Recognition of the mRNA interferase RelE by an antibody Fv

A strand lying beside helices presents a binder with two kinds of chemistry at once: backbone groups and amide side chains that need hydrogen-bond partners, and nonpolar side chains that need a matching shape. The mRNA interferase RelE, from the Terrabacteria group, posed this problem to a series of antibody Fv variants. All structures and binding outcomes described here were predicted by computation, and none was measured in an experiment.

The target sequence was: MNYQINFIPEALTDMKKLDHSVRPQVVKGIQKVSQNPVSIYQGGYGKPLGNKDDSNLTGLFKIKFRGIGIRVVYSVEEKQGVMTIIIVSVRADNQVYQEASKRKSKHNL

The starting design was: VH: QVQLVQSGAEVKKPGSSVKVSCKASGGIFEAYIYHWVRQAPGQGLEWIGRIFLYLGWLNYNQKFKGRATITADKSTSTAYMELSSLRSEDTAVYYCARSDPRIIGLFEYWGQGTLVTVSS VL: QIQLTQSPSSLSASVGDRVTITCSASSSIRNVYWYQQKPGKAPKAWIYYTSNLQSGVPSRFSGSGSGTDYTLTISSLQPEDFATYYCQQYNPTSSTFGGGTKVEIK

This is the structural model for those sequences.
């Protein structure tokens, strides 16, 4: 059962910045995850962020595109069946996750 | 202000093709999803397909795959739907609709509709 | 492909009546969207994510449901509410609409 895939405006800007040869791989990966985007601990594809005491990252998940060095961060509204793309980045450092948390709060996700 | 303005009514013969246009204003054209929906006289709504240029998404209702072609031109802010091998049952009003990627399933804005009549 | 069955297909009601329209899915879905259409005009987005009213939609409208069964309710019908209402489901590969429910003046 596929979740509806939504994008915040900043995530679309991130997608537009990707090289045209890379973007199809990222889109395909997002579509695959949308089939079951909940936590891997619930049997889904989603790798949780901040699975300890970091409440700013609670409810966020990541997709790693190891061959192209891309990270996607998304949230899930399980009741509504919605997967919202929050950030797409070539980096995986602390600043990317701080930006993802900022975007999450800005859009009430 | 968002506006979707469609091309005018058309009368077509069976076996021919029709191409309906939908000119959009308001916002960055390629950042939105454009859907095509038809409504036969006295009937309900039927989704034909969608295009989303930013992500390269192009999807069709399986019923129309092989006959419908959806395209878009960001330089003119215009989406197109072409339906080939027309039959009398293709007589309908054809609508374009726009959705925002923040709520992709919500067809928030609609064109005025284009009547396509297929008759011999 | 998910089929949506609306019931009733049409109804006649008086101003002030409470009206309930149902939308039943062939298999479990997570949300419906509702559209209002008046004769000769394009549909208008009315309710999203099952229960959220579009801007400008009067509070007499409400939506509810889950799984396979969804409803649109008008608590006190007004003259401007006479229209056809469509439910819709959307998933990443396709969308389907219900057959519509025509609300007519009695």
């Amino acid at each position: 059962m596929n979740y509806q895939i939504n994008f915040i405006p900043e995530a679309l800007t991130d997608m537009k910045k990707l090289d045209h040869s890379v973007r199809p791989q990222v889109v395909k990966g997002i579509q695959k995850v949308s089939q079951n985007p909940v936590s891997i601990y619930q049997g889904g594809y989603g790798k949780p962020l901040g699975n300890k005491d970091d409440s700013n990252l609670t409810g966020l998940f990541k997709i790693k595109f190891r061959g192209i060095g891309i990270r996607v961060v998304y949230s899930v509204e399980e009741k509504q069946g919605v997967m919202t793309i929050i950030i797409v980045s070539v980096r995986a450092d602390n600043q990317v996750y701080q930006e993802a948390s900022k975007r999450k709060s800005k859009h009430n996700l | 202000q968002v506006q979707l303005v469609q091309s005018g009514a058309e009368v077509k013969k069976p076996g021919s093709s029709v191409k309906v246009s939908c000119k959009a204003s308001g916002g960055i054209f390629e950042a939105y999803i454009y859907h095509w929906v038809r409504q036969a006289p006295g009937q309900g709504l039927e989704w034909i397909g969608r295009i989303f240029l930013y992500l390269g998404w192009l999807n069709y209702n399986q019923k129309f795959k092989g006959r419908a072609t959806i395209t878009a031109d960001k330089s003119t802010s215009t989406a197109y739907m072409e339906l080939s091998s027309l039959r009398s049952e293709d007589t309908a009003v054809y609508y374009c609709a726009r959705s925002d990627p923040r709520i992709i399933g919500l067809f928030e804005y609609w064109g005025q509709g284009t009547l396509v009549t297929v008759s011999s | 492909q998910i089929q949506l069955t609306q019931s009733p297909s049409s109804l006649s009601a008086s101003v002030g009546d409470r009206v309930t329209i149902t939308c039943s899915a062939s298999s479990s879905i997570r949300n419906v969207y509702w559209y209002q259409q008046k004769p000769g005009k394009a549909p208008k987005a009315w309710i999203y994510y099952t229960s959220n009213l579009q801007s400008g939609v009067p509070s007499r409208f409400s939506g509810s449901g889950s799984g396979t069964d969804y409803t649109l309710t008008i608590s006190s019908l007004q003259p401007e509410d006479f229209a056809t209402y469509y439910c819709q489901q959307y998933n990443p590969t396709s969308s389907t609409f219900g057959g519509g429910t025509k609300v007519e003046i009695k």

Residues are numbered sequentially along each chain, without an antibody numbering scheme. Binder residues carry the label VH or VL, and unlabelled residues belong to the target. Each step was compared with the parent sequence, the best design up to that point.

The first mutation, VL R30→F in CDR-L1, came out ahead in the prediction. The arginine had rested against target M1, Y3, Q80 and G81, with hydrogen bonds to Y3 and the backbone of E78. Phenylalanine gave up those bonds but kept the packing, and VL Y49 gained a hydrogen bond to Q4. Covering this patch with a ring apparently mattered more than making polar links to it. The mutation entered the parent sequence.

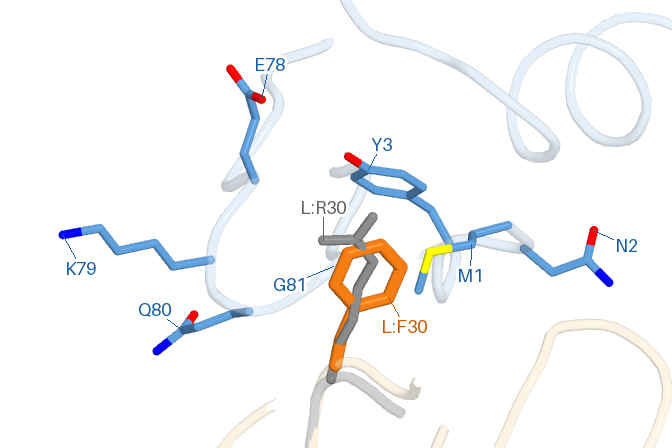
VL R30→F beside target M1, Y3, E78 and Q80, with the old side chain gray, the new one orange and target residues blue. The close-ups each come from a single predicted structure, whose polar contacts are dashed; the text goes by what most predictions agree on, which may be fewer bonds.

VL Y90→T in CDR-L3 was strongly disfavored by the calculation. The tyrosine had lain against Q4 on the target strand, whereas the shorter threonine found no lasting partner. VH F52 also lost L12, and VL Y49 lost its bond to Q4, suggesting that the ring helped seat the wider interface.

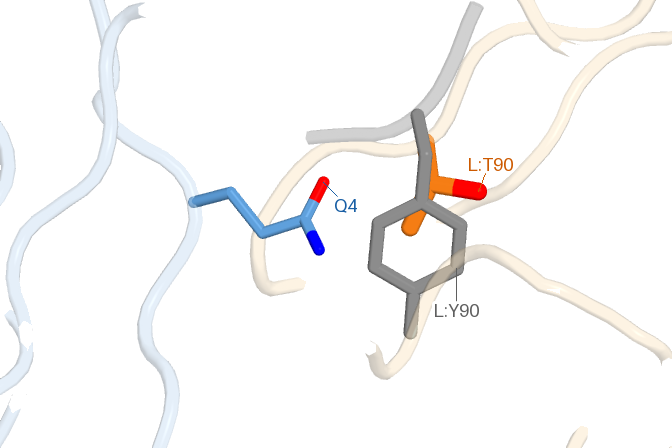
VL Y90→T beside target Q4.

With VH P101→Y in CDR-H3, the prediction was essentially unchanged, and proline stayed. Tyrosine packed against target F7 and L12 but lacked the proline's main-chain hydrogen bond with F7. New contacts, including a bond from VH W57 to Q31, seemed to offset those that VH R102 lost with P9 and VH I104 lost with Q4 and N6.

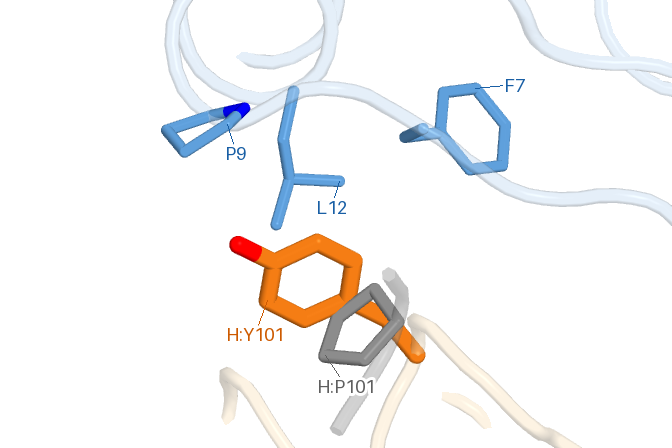
VH P101→Y near target F7, P9 and L12.

VH L55→Y in CDR-H2 fell far behind in the prediction. Leucine had occupied a nonpolar patch formed by target F7, M15 and V27. The variant could not be placed reliably on RelE, so crowding by the larger, hydroxyl-bearing ring was only a plausible explanation.

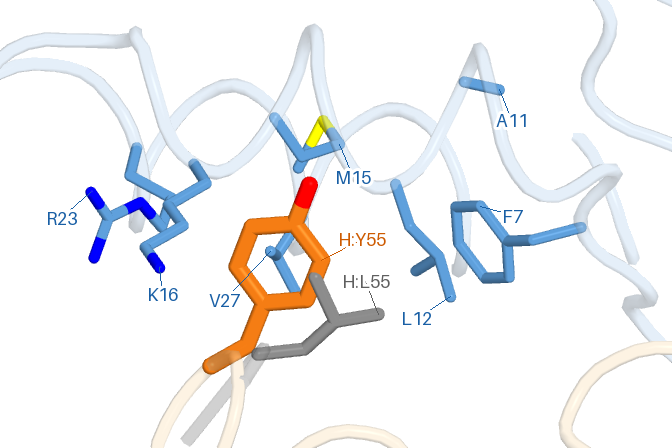
VH L55→Y laid onto the parent's pose, among target F7, M15 and V27.

The calculation also heavily disfavored VL Y49→T in CDR-L2. Tyrosine had served both chemistries, hydrogen bonding to target Q4 and N6 while lying against Q80 and V82. Threonine maintained none of this, and VH I104 lost touch with Q4. A hydroxyl without the ring's reach was evidently a poor substitute.

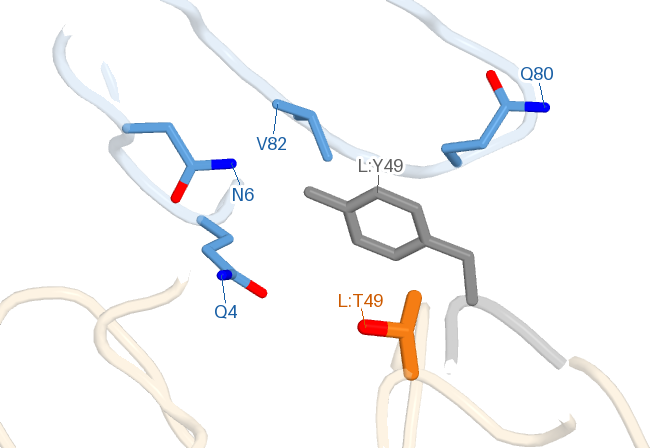
VL Y49→T with target Q4, N6, Q80 and V82.

The next step paired VH R102→E with VH I104→A in CDR-H3, and came out behind in the prediction. Both positions kept their backbone hydrogen bonds to target N6, and glutamate still touched P9. However, the arginine's bond to H107 and the isoleucine's contact with Q4 disappeared. The cost could not be assigned to either mutation alone.

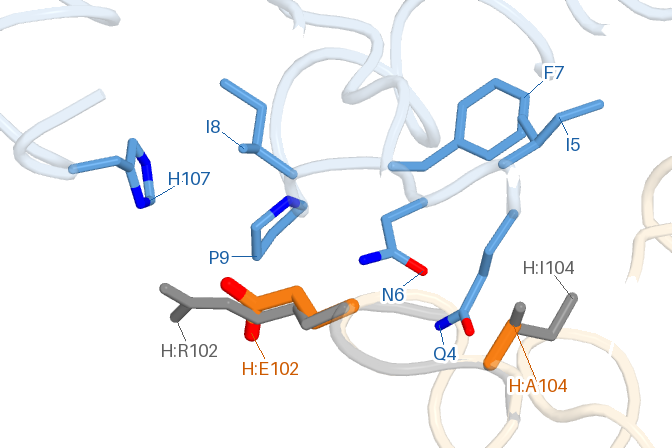
VH R102→E and VH I104→A near target Q4, N6, P9 and H107.

VH R102→I finished level with the parent sequence in the calculation and was not retained. The backbone bond to target N6 survived, packing shifted from P9 to I8, and the bond to H107 vanished. Neither that bond nor the positive charge therefore appeared essential.

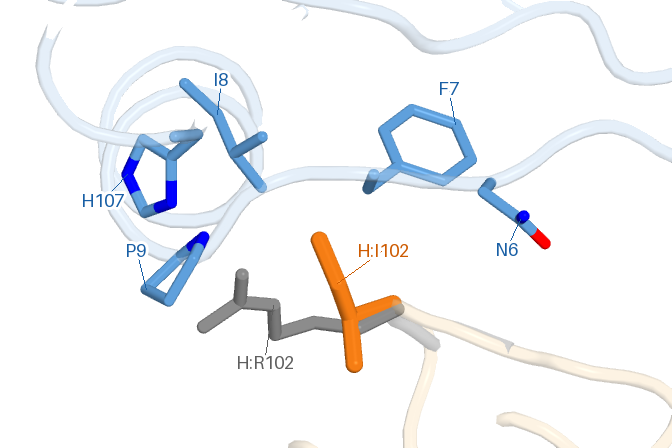
VH R102→I near target N6, I8, P9 and H107.

VH W57→F in CDR-H2 was disfavored by the calculation. Tryptophan had spanned target I5 on the strand and V27 and Q31 on a helix, while phenylalanine reached only V27. The smaller ring may have surrendered that span without improving the fit elsewhere.

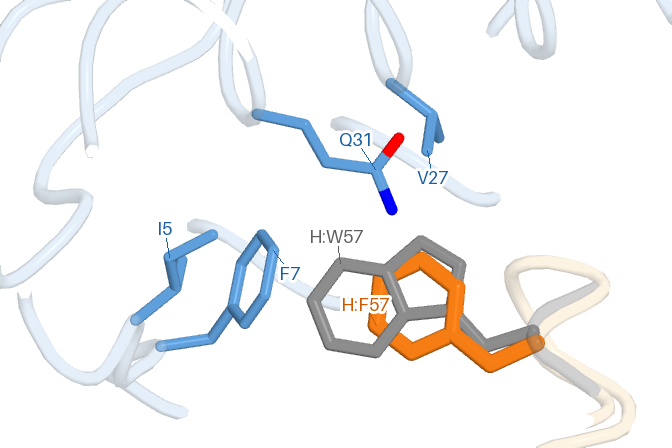
VH W57→F among target I5, V27 and Q31.

VH I104→K left the design far behind in the prediction. Isoleucine had packed against target Q4 while its backbone bonded to N6, and the lysine variant yielded no dependable arrangement. A long, charged side chain may have been hard to accommodate so close to the strand.

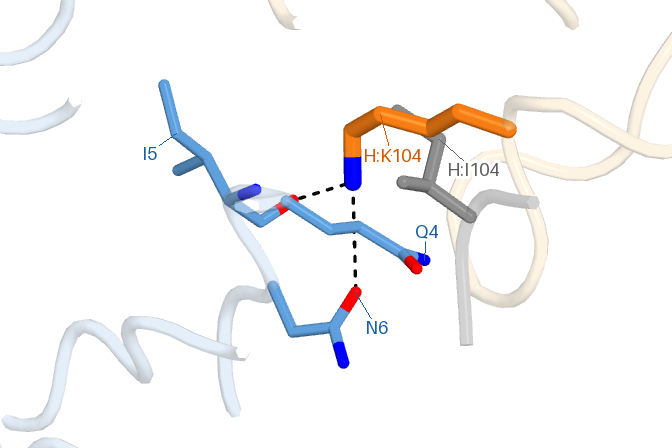
VH I104→K beside target Q4, I5 and N6.

VL P92→N in CDR-L3 was favored by the calculation and carried forward. Proline had simply rested against target N2, Y3 and I5. Asparagine packed against Q4 and I5 and hydrogen bonded to the backbone of Y3 and I5. Unlike proline, it can donate hydrogen bonds from both main chain and side chain, which probably suited this accessible stretch of backbone.

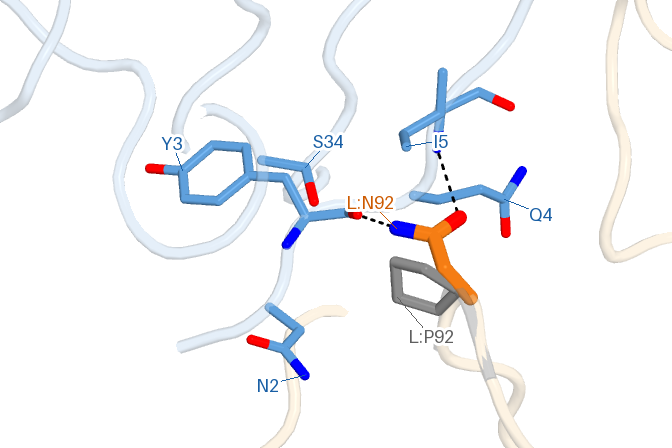
VL P92→N along target N2, Y3, Q4 and I5.

VH Y54→L in CDR-H2 came out ahead in the prediction and joined the parent sequence. Leucine touched the same helical residues as tyrosine, target L12 and K16. Nearby, VH P101 gained packing with F7 while VH F52 lost L12. The aliphatic side chain may have fitted the helix better, though the contacts did not clearly explain the gain.

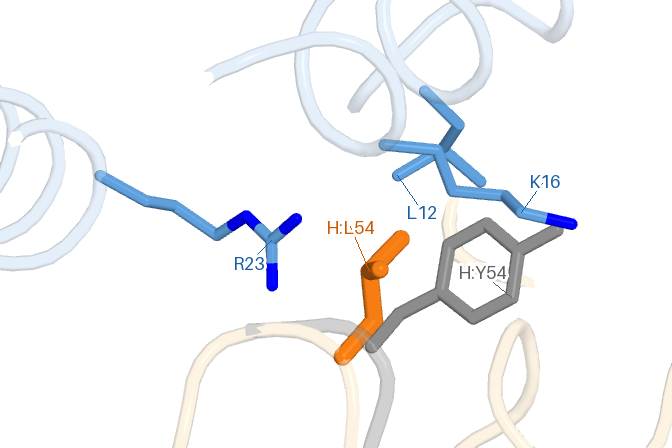
VH Y54→L against target L12 and K16.

Together, VH W57→H and the CDR-L1 mutation VL S28→I were strongly disfavored by the calculation. Isoleucine made fuller contact with target M1, but histidine kept only V27 of the tryptophan's partners. VH P101 lost its packing with F7, and VL Y49 lost Q4 and Q80. The disturbance thus reached both chains, and the share due to each mutation remained unknown.

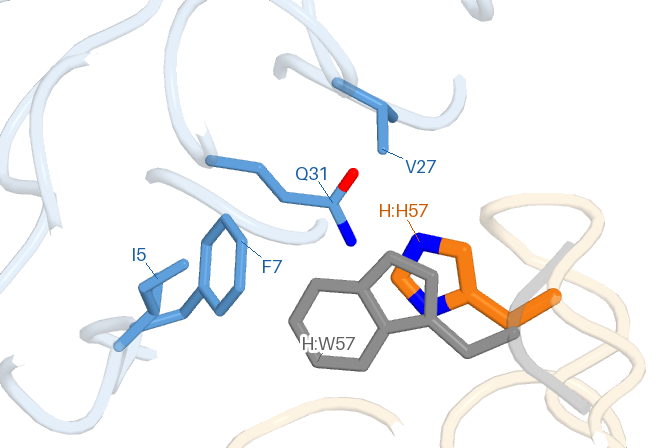
VH W57→H, one mutation of the pair, among target I5, V27 and Q31.

VH L55→E trailed far behind in the prediction, with no trustworthy model of the complex. A carboxylate in the leucine's place against target F7, M15 and V27 would probably have shed water without finding a compensating partner.

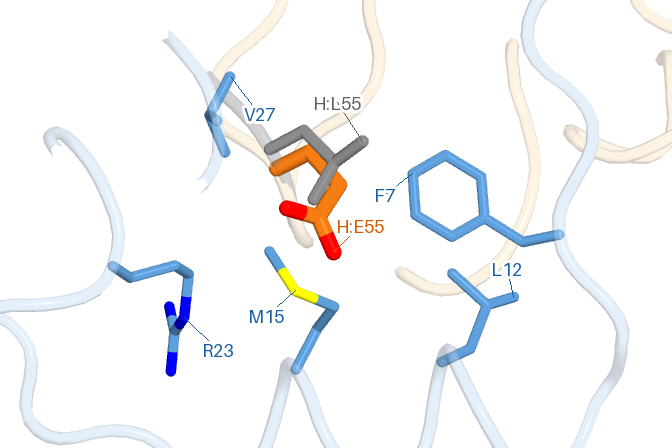
VH L55→E laid onto the parent's pose, near target F7, M15 and V27.

Combining VH L55→P with VL F30→Y made little difference to the prediction, and neither was kept. Tyrosine preserved the phenylalanine's contacts. Proline held only target V27, but VH W57 now reached F7 and VL S28 settled against M1. A small nonpolar residue seemed tolerable here, perhaps because a neighbor covered part of the vacated patch.

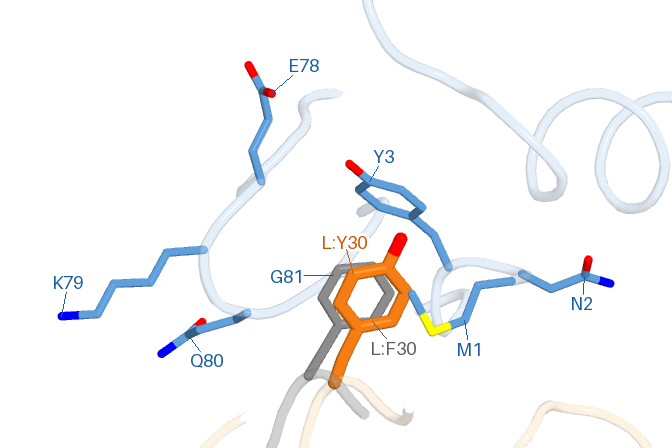
VL F30→Y, one mutation of the pair, beside target M1, Y3, Q80 and G81.

VL I29→F in CDR-L1 was neither favored nor disfavored, so the parent sequence stood. Both side chains merely grazed target M1, and VH W57 lost its contact with I5 at no evident cost.

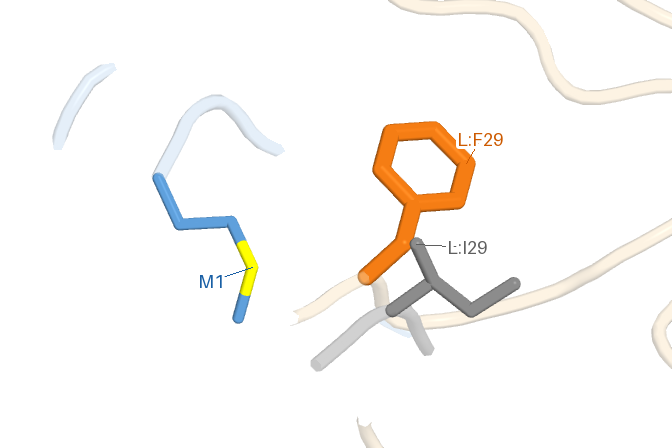
VL I29→F near target M1.

VH W57→I combined with VH I104→A came out ahead in the prediction, and both were adopted. Isoleucine touched only target V27, while alanine preserved the contact with Q4 and the backbone bond to N6. VH F52 gained F7 and L12, and VL N91 gained N2, so the smaller side chains may have let their neighbors settle closer. Other replacements of VH W57 had accompanied setbacks, as had this same alanine alongside VH E102. Shape and context seemed to matter, and neither mutation could take the credit alone.

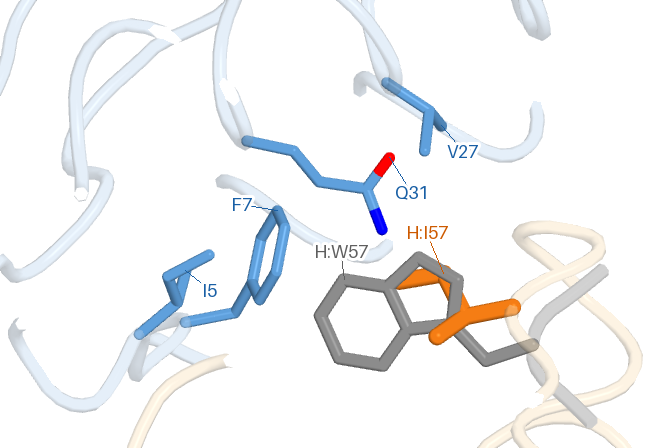
VH W57→I, one mutation of the pair, among target I5, F7, V27 and Q31.

That variant was the best overall, far ahead of the start in the prediction and with a confidently modelled interface. It carried VH Y54→L, VH W57→I, VH I104→A, VL R30→F and VL P92→N.

Its sequence was: VH: QVQLVQSGAEVKKPGSSVKVSCKASGGIFEAYIYHWVRQAPGQGLEWIGRIFLLLGILNYNQKFKGRATITADKSTSTAYMELSSLRSEDTAVYYCARSDPRIAGLFEYWGQGTLVTVSS VL: QIQLTQSPSSLSASVGDRVTITCSASSSIFNVYWYQQKPGKAPKAWIYYTSNLQSGVPSRFSGSGSGTDYTLTISSLQPEDFATYYCQQYNNTSSTFGGGTKVEIK

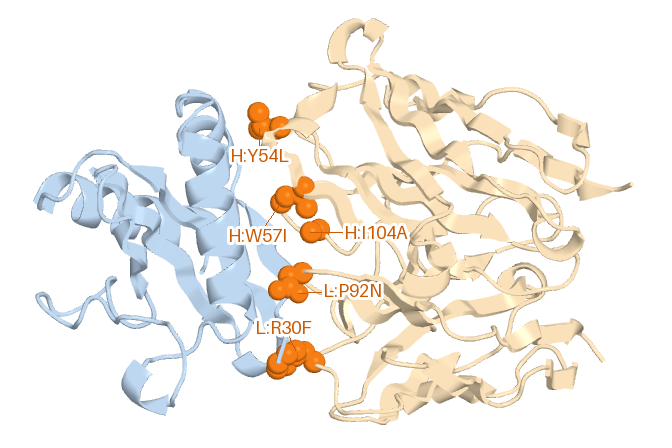
The final complex, with RelE pale blue, the binder pale orange and side chains that differ from the start as orange spheres.

The predictions favored a binder that met the target's N-terminal strand with hydrogen bonds. In the best design, VL N92 and VH P101 paired backbone to backbone with Y3 and F7, and the main chain of VH R102 and VH A104 engaged N6. Tyrosines VL Y33, VL Y49 and VL Y90 surrounded Q4. On either side, the calculation preferred nonpolar cover: an aromatic ring at VL position 30 over M1 and Y3, and VH F52 with the aliphatic VH L54, VH L55 and VH I57 across F7, L12, M15 and V27. A modelled salt bridge from VH E30 to K16 bordered that patch, and the compact VH I57 and VH A104 were supported only as a pair. The changes the predictions most discouraged were threonine in place of VL Y49 or VL Y90, tyrosine or glutamate at VH position 55, lysine at VH position 104, and VH H57 together with VL I28.